The target was a DUF4440 domain-containing protein from Corallococcus, possibly a single domain of a longer chain. Its site combined a largely hydrophobic helical surface, neighbouring strands and several charged loops.

Target sequence: MASVDTDRQQLTALLEQYRRGFESLDVARLQALWDREYPQLLYVPQERARPIRGWVGISQYYDALRTHLERGSRMSLEDMALDVMGEVAFAFFTYHFEGERVDGAGTFTNDGRVSFVFHRKAGEWRAIHYHESAPGSR

Starting binder, a nanobody numbered sequentially along its chain: QVQLVESGGGLVQAGGSLRLSCAASGSNIANGKMGWYRQAPGKQRELVAAIDGREKTQYADSVKGRFTLSRDNAKNTVYLQMNSLKPEDTAVYYCNVELKFLYWGQGTQVTVSS

Co-folded model of the target and the binder:
């Protein structure tokens, strides 16, 4: 009971780090979520036709956010489900993001549905897999 | 990576027609907001035609009735049919799409001779 509660607290803190990283467009905070040494890293953003594999690709994806966005202003997570399965954890949530496009191109907003997988390594939880899809019609 | 490539530009006599294409790769345009813009020398880039994610179309007043925007999701391509062309339609034509982020093509030249 206490070990699972501790794991849930740590994972909730990682999800808050994710939320804040987008809200403030803090690329380093987003990059710090990941186990850079994990050989099968996978990142599937909703706007790409193919998955991004490996740390270099994920790091570059986060760096490239600054080529589209001047700043973030709001990032909210909802519909949270968190499941801890020993040394692996799975989170699901939906998000709403607000920010500003580069070059004065106006307000940017985006919604997504996320599956996020973490593993425990040396007593710490780190991301190893991220999959997002666009929401259905609204 | 997402790329857009325009084609179909060229030189045409006034009153003629051209069909521009914008082929997308790296993403699926079916749910995106997309549009055609043009920029003549010494002028600002202006909207020509757009379709939003709800399939609502919009046209600049100067092209209404002459230009028709369409989307072929199977080919991941959008088209701009330009009829009754006038010299003032001369410009570089750009497509864009917004899926999550905004992407632009490199443009295709349309020249309408009088």
């Amino acid at each position: 009971m206490a070990s699972v509660d501790t794991d849930r607290q740590q994972l909730t803190a990682l999800l808050e780090q994710y939320r804040r990283g987008f809200e403030s467009l803090d690329v380093a905070r987003l990059q710090a979520l990941w186990d850079r040494e994990y050989p099968q890293l996978l990142y599937v953003p909703q706007e790409r036709a193919r998955p991004i594999r490996g740390w270099v690709g994920i790091s570059q994806y986060y760096d490239a956010l600054r080529t589209h966005l001047e700043r973030g202003s709001r990032m909210s997570l909802e519909d949270m489900a968190l499941d801890v399965m020993g040394e692996v954890a799975f989170a699901f949530f939906t998000y709403h993001f607000e920010g500003e496009r580069v070059d004065g191109a106006g307000t940017f907003t985006n919604d997504g549905r996320v599956s996020f997988v973490f593993h425990r390594k040396a007593g710490e939880w780190r991301a190893i897999h991220y999959h997002e899809s666009a929401p259905g019609s609204r | 990576q997402v790329q857009l490539v325009e084609s179909g530009g060229g030189l045409v006599q006034a009153g003629g027609s051209l069909r521009l294409s914008c082929a997308a790769s790296g993403s699926n345009i079916a749910n995106g907001k997309m549009g055609w813009y043009r920029q003549a020398p010494g002028k600002q880039r202006e909207l020509v035609a757009a379709i939003d994610g709800r399939e609502k179309t919009q046209y600049a007043d100067s092209v209404k009735g002459r230009f028709t925007l369409s989307r072929d999701n199977a080919k991941n391509t959008v088209y701009l049919q330009m009829n009754s062309l006038k010299p003032e339609d001369t410009a570089v034509y750009y497509c864009n799409v917004e899926l999550k982020f905004l992407y632009w093509g490199q443009g295709t030249q349309v020249t309408v001779s009088s």

All structures and outcomes here were predicted by computation, and none was checked by experiment. At the start, binder CDR1 residues Gly26 and Ser27 hydrogen-bonded to the backbone of target Ala49 and Glu47, respectively. In the binder's CDR3, Glu98 and Lys100 formed salt bridges, while Phe101 and Tyr103 lay against the target helix bearing His68. Each design was made by substitution in the best binder so far, called the parent.

Design 1, p.Leu102Pro, was predicted to come out ahead of the starting binder. In CDR3, Leu102 had only grazed target His68, whereas proline nestled against target His68, Leu69, Arg101 and Phe108. Its compact ring probably fitted this patch while restraining the loop. Binder framework residue Tyr37 also gained a hydrogen bond to target Arg101, although binder Lys100 lost its salt bridge to target Glu47. This design became the parent.

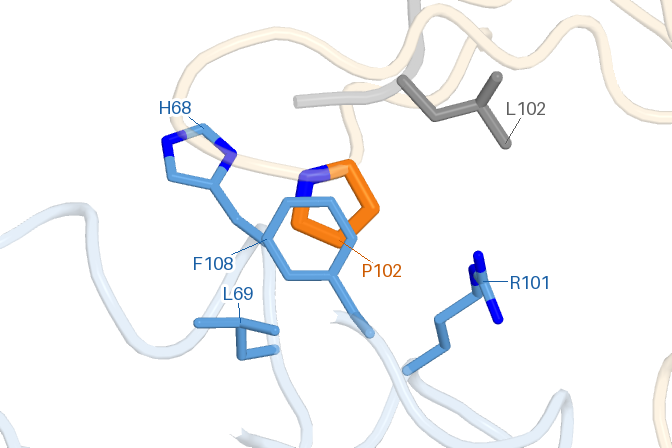
The p.Leu102Pro substitution, with the old side chain in gray, the new one in orange and target His68, Leu69, Arg101 and Phe108 in blue. The close-ups each come from a single predicted structure, whose polar contacts are dashed; the discussion ignores those that don't recur across predictions.

Design 2 put p.Leu99Ile + p.Phe101Ile + p.Pro102Asp on the binder; predicted affinity fell far below the parent's. No reliable binding arrangement emerged. In the parent, binder Leu99 had touched target Glu47, and binder Phe101 had sat among target Phe22, Tyr61, Leu65, His68 and Leu69. Removing that aromatic ring and placing a charge beside it plausibly spoiled the hydrophobic packing, but the three effects could not be separated.

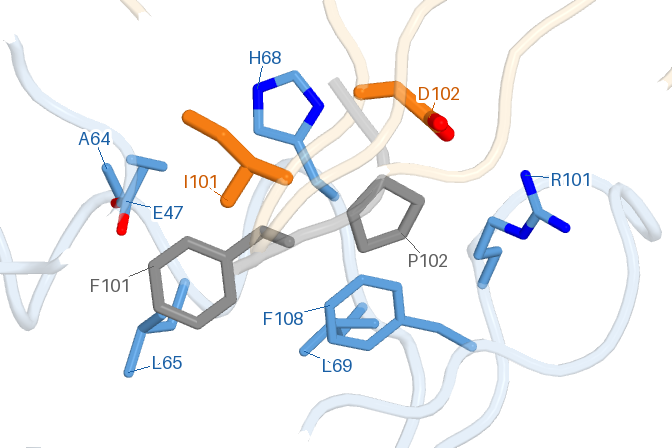
Binder p.Phe101Ile + p.Pro102Asp, with target Leu65, His68, Leu69, Arg101 and Phe108.

Design 3 assessed p.Gly26Leu + p.Glu98Leu + p.Pro102Gln; the modelled binder badly underperformed the parent and could not be placed with confidence. Binder Gly26 had bonded backbone to backbone with target Ala49, and binder Glu98 had paired with target Arg101. Leucine could not supply that charge, and glutamine lacked proline's ring. Any of the three changes might have contributed.

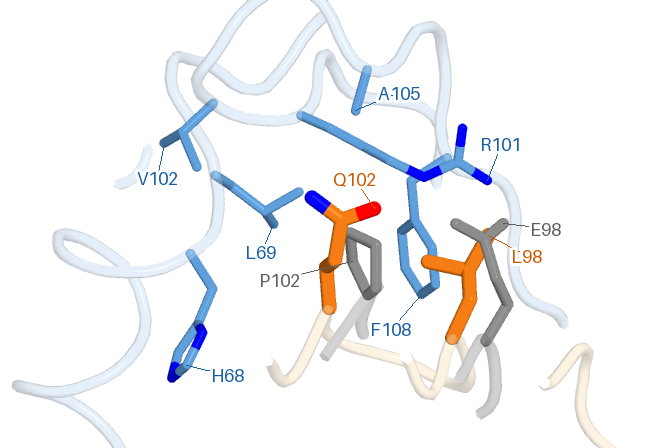
Binder p.Glu98Leu + p.Pro102Gln, with target His68, Leu69, Arg101 and Phe108.

In design 4, computed affinity following p.Ala30Ser + p.Arg54Asp + p.Glu98Asp turned out about unchanged. Binder positions 30 in CDR1 and 54 in CDR2 made no lasting target contact before or after. Binder Asp98 kept the salt bridge to target Arg101 and the packing against target Phe108, suggesting that a shorter acid sufficed. The parent was retained.

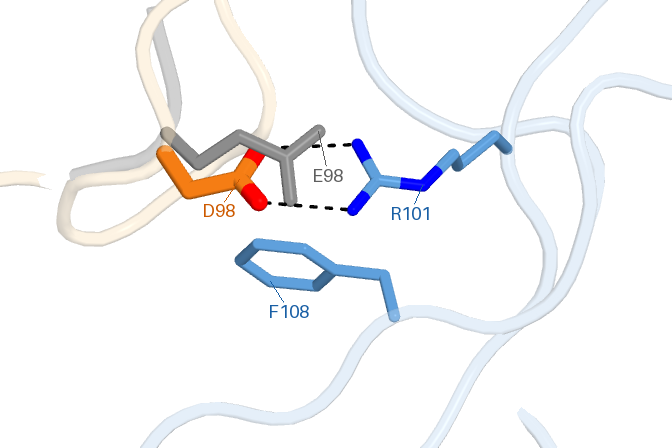
Binder p.Glu98Asp beside target Arg101 and Phe108.

Design 5, p.Lys100Arg + p.Phe101Trp, improved predicted affinity for the target. Binder Arg100 preserved lysine's salt bridge to target Glu132, but hydrogen-bonded to target Tyr95 and Asn110 instead of Tyr61. Binder Trp101 took over the bond to target Tyr61, kept most of phenylalanine's neighbours and reached target Phe97. Arginine's broad set of hydrogen-bond donors and tryptophan's larger, NH-bearing ring appeared to suit this mixed polar and aromatic surface, though neither was tested alone. Both were carried forward.

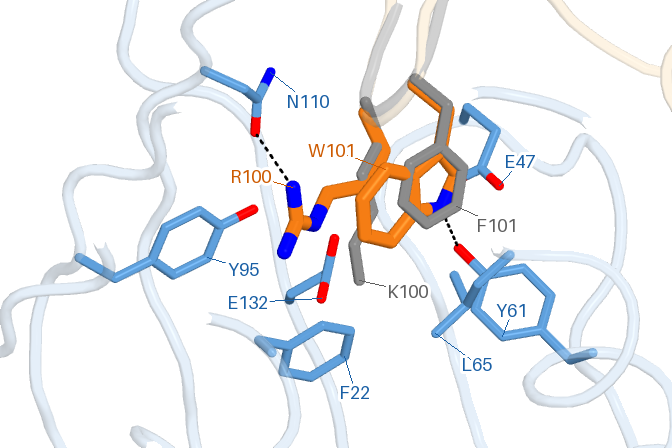
Binder p.Lys100Arg + p.Phe101Trp, with target Phe22, Tyr61, Tyr95, Asn110 and Glu132.

The p.Arg54Trp + p.Glu98Trp + p.Trp101Phe change in design 6 seemed to hurt predicted binding severely, leaving no dependable model of the complex. Binder Arg54 had merely brushed target Arg138, and phenylalanine had been accommodated at binder position 101 before, albeit next to Lys100. Replacing the acidic partner of target Arg101 with a bulky neutral ring was therefore a plausible, unproven cause.

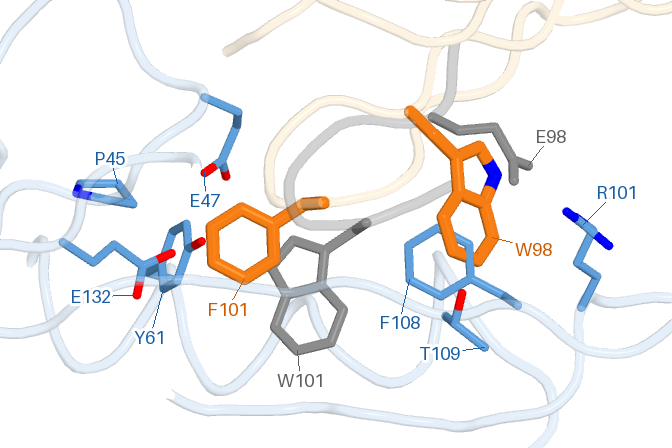
Binder p.Glu98Trp + p.Trp101Phe overlaid on the parent's pose, with target Glu47, Tyr61, Arg101 and Phe108.

If tested, design 7, p.Gln58Lys + p.Glu98Asp, would be expected to come out level with the parent. Neither residue at binder position 58, in CDR2, engaged the target consistently. Aspartate again reproduced glutamate's contacts with target Arg101 and Phe108, so charge seemed to matter more than length. Neither substitution was kept.

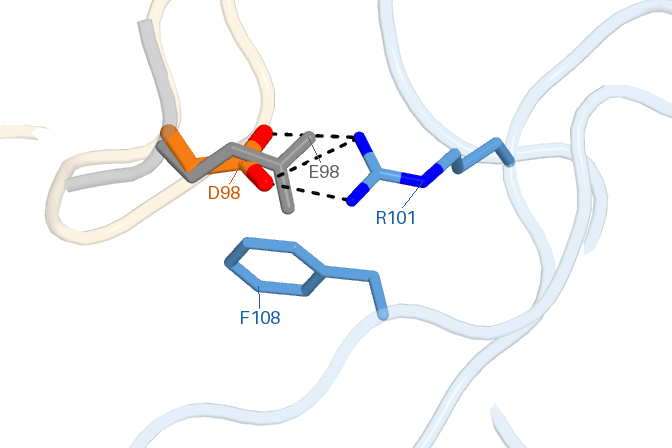
Binder p.Glu98Asp, shown with target Arg101 and Phe108.

Design 8 carried p.Asp52Asn + p.Leu99Ala + p.Pro102Asp; modelled affinity decreased sharply relative to the parent. Binder position 52 had no stable contact either way, while Ala99 lost leucine's packing against target Glu47 and the backbone hydrogen bond to target Asn110. Binder Asp102 gained a salt bridge to target Arg101 but gave up proline's contacts with target His68 and Leu69. Framework contacts with target Gly104 and Ala105 were lost too. The new charge pair apparently could not make up for the lost packing.

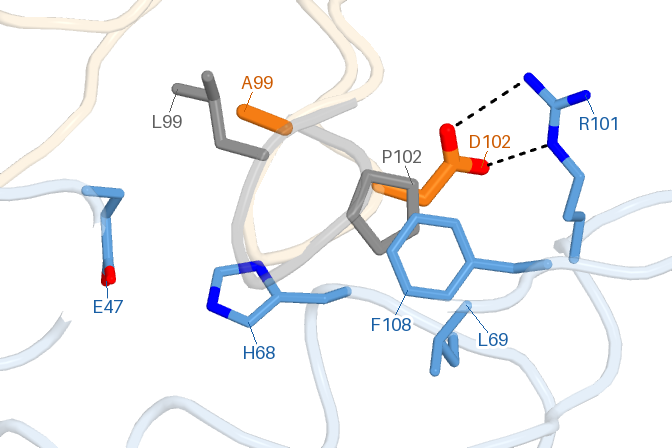
Binder p.Leu99Ala + p.Pro102Asp, with target Glu47, His68, Leu69, Arg101 and Phe108.

Design 9 assessed p.Gly32Trp + p.Leu99Ala; in the model, the binder performed like the parent. In CDR1, Trp32 reached target Gln46 and Glu47, where glycine had made no steady contact. Binder Ala99 this time retained the contacts with target Glu47 and Asn110, suggesting that alanine alone did not account for design 8. The parent stayed in place.

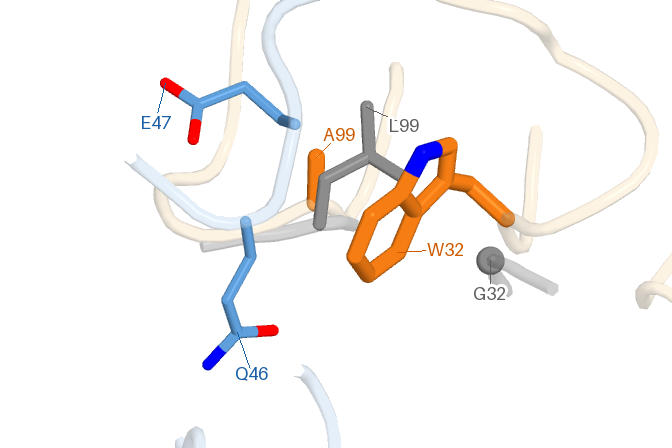
Binder p.Gly32Trp + p.Leu99Ala beside target Gln46 and Glu47.

In design 10, predicted affinity following p.Ile29Leu + p.Trp101Phe + p.Pro102Val turned out much lower, and the binder's placement was too uncertain to read contacts from. Binder Ile29 had had no regular target partner, whereas Trp101 and Pro102 had jointly covered target His68 and Leu69. Shrinking one ring and removing the other probably disturbed that fit, although no single substitution could be blamed.

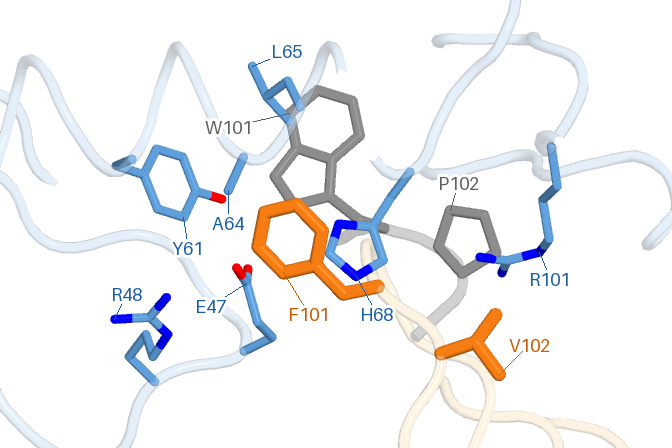
Binder p.Trp101Phe + p.Pro102Val, with target Tyr61, Leu65, His68 and Arg101.

Design 11, p.Ser27Ile + p.Ile29Phe + p.Leu99Ala, improved computed affinity for the target. Binder Ile27 traded serine's hydrogen bond to the backbone of target Glu47 for packing against that residue, and neighbouring binder Asn28 gained a backbone-to-backbone bond to it. Binder position 29 still lacked a steady contact. Binder Ala99 stayed against target Glu47 but lost the bond to target Asn110. A better seating of CDR1 along the target loop may have explained the gain, and all three substitutions entered the parent together.

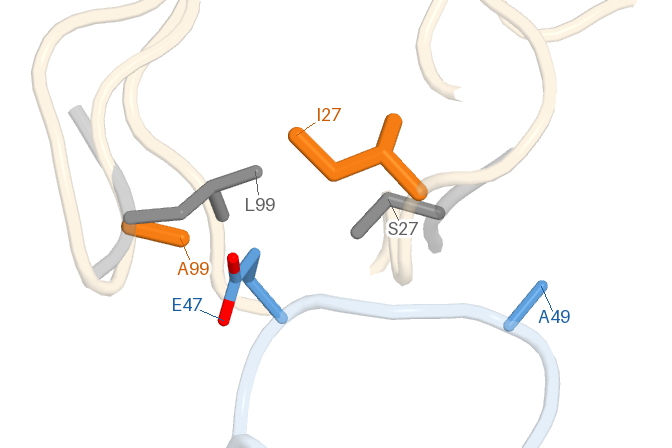
Binder p.Ser27Ile + p.Leu99Ala beside target Glu47 and Ala49.

The p.Asn28Asp + p.Glu98Gln + p.Ala99Tyr change in design 12 appeared to hurt modelled binding greatly, and no trustworthy complex was obtained. Binder Asn28 had bonded to the backbone of target Gln46 and Glu47, so an acid there risked repulsion from that glutamate. Glutamine removed the charge facing target Arg101, and tyrosine might have crowded the spot where alanine had met target Glu47. These explanations remained inferences.

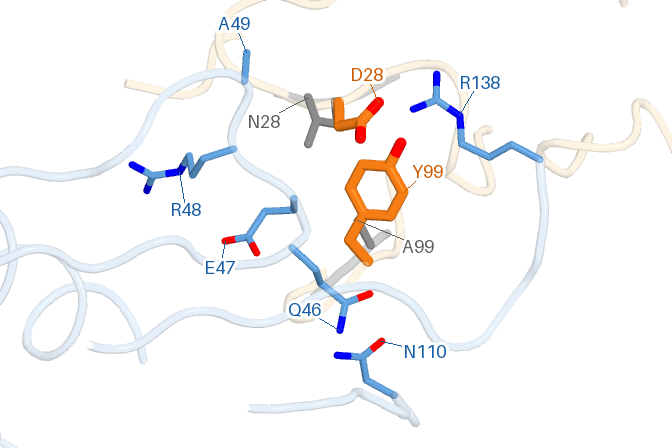
Binder p.Asn28Asp + p.Ala99Tyr, with target Gln46, Glu47, Arg48 and Asn110.

Design 13, p.Trp101Leu, was predicted to come out far behind the parent. Leucine touched target Tyr61, Ala64 and His68, but lost tryptophan's hydrogen bond and its contacts with target Phe22, Leu65, Leu69 and Phe97. Binder Arg100 now lay against target Phe22 and Phe97, and framework contacts with target Asp103 and Gly104 were lost. This single substitution isolated the value of tryptophan, whose broad ring probably anchored the wider interface.

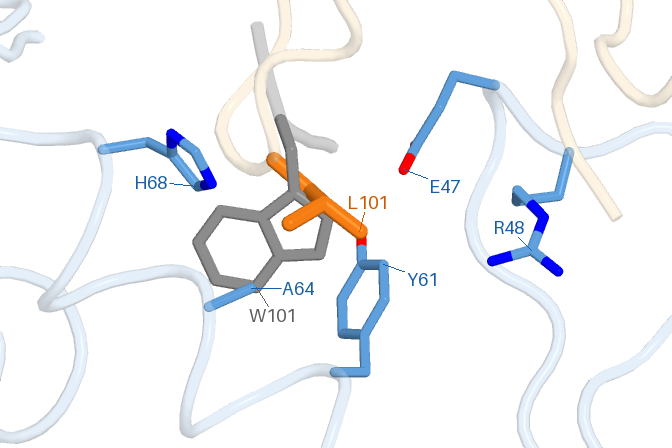
Binder p.Trp101Leu, with the parent overlaid on the new pose near target Tyr61, Ala64 and His68.

Design 14 put p.Gly32Trp alone on the binder; predicted affinity roughly matched the parent's. Tryptophan again added packing against target Gln46 and Glu47, while binder Tyr37 lost packing against target Arg101 and binder Trp104 reached target Ala105. The contacts did not make clear why the added ring brought no benefit, and it was not kept.

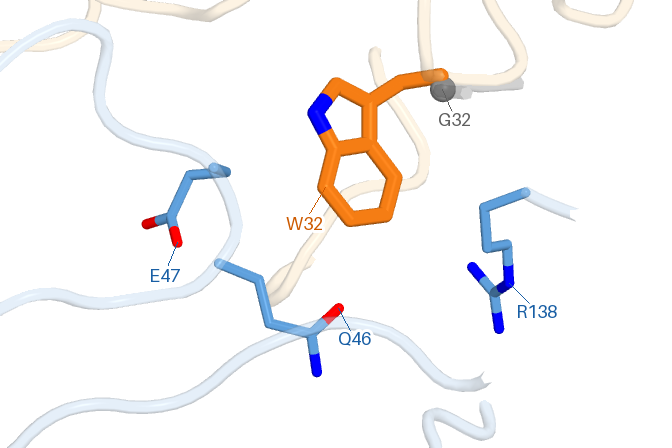
Binder p.Gly32Trp, with target Gln46, Glu47 and Arg138.

Design 15 assessed p.Asn31Lys + p.Gly32Trp + p.Glu98Asp; the binder was computed to perform much like the parent. Binder Lys31 skimmed target Ala134, where asparagine had made no steady contact. Binder Trp32 and Asp98 repeated their earlier interactions, and binder Asn28 lost its packing against target Glu47. Combining these tolerated substitutions seemed to add nothing, so the parent stood.

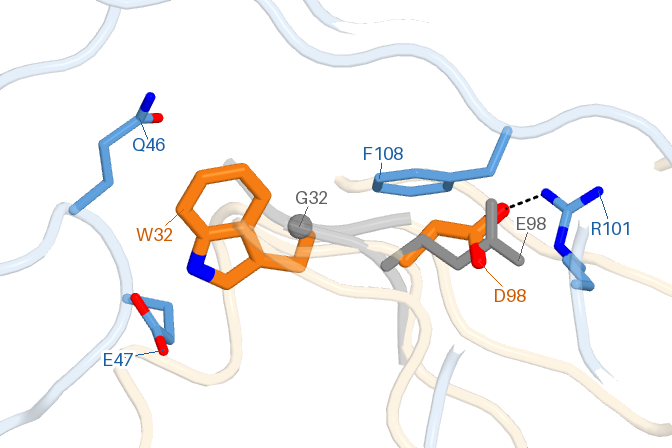
Binder p.Gly32Trp + p.Glu98Asp, with target Gln46, Glu47, Arg101 and Phe108.

The best binder overall was design 11, which carried p.Ser27Ile + p.Ile29Phe + p.Leu99Ala + p.Lys100Arg + p.Phe101Trp + p.Leu102Pro relative to the start. It was predicted to be far better than the starting nanobody, and its interface was modelled with confidence.

Final sequence: QVQLVESGGGLVQAGGSLRLSCAASGINFANGKMGWYRQAPGKQRELVAAIDGREKTQYADSVKGRFTLSRDNAKNTVYLQMNSLKPEDTAVYYCNVEARWPYWGQGTQVTVSS

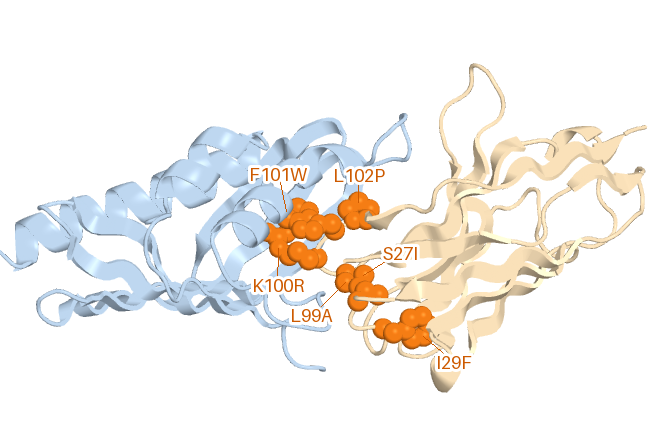
The whole final complex, with the target in pale blue, the binder in pale orange and side chains differing from the start as orange spheres.

For this target, the predictions favored an interface built on CDR3. Its core was binder Trp101, a large aromatic filling the hydrophobic patch and bonding to target Tyr61, with compact Pro102 beside target His68, Leu69 and Phe108. Binder Arg100, introduced together with the tryptophan, supplied a positive charge for target Glu132 and a donor for target Tyr95. Either glutamate or aspartate at binder position 98 served target Arg101. Around this core, binder residues 26 to 28 held the target's Gln46 to Ala49 loop through hydrogen bonds to its backbone and packing by Ile27. Binder framework residues, including Tyr37, Arg45 and Trp104, met the target's Arg101 to Ala105 loop.

The predictions tolerated leucine or alanine at binder position 99 and showed no gain from the substitutions tried at binder positions 30 to 32 or in CDR2. They argued most directly against a smaller aliphatic residue at binder position 101. On evidence from combined substitutions only, they also disfavored removing the binder's acid at 98, returning to phenylalanine at 101, exchanging Pro102 for aspartate, glutamine or valine, and introducing an acid at 28 or a bulky ring at 99.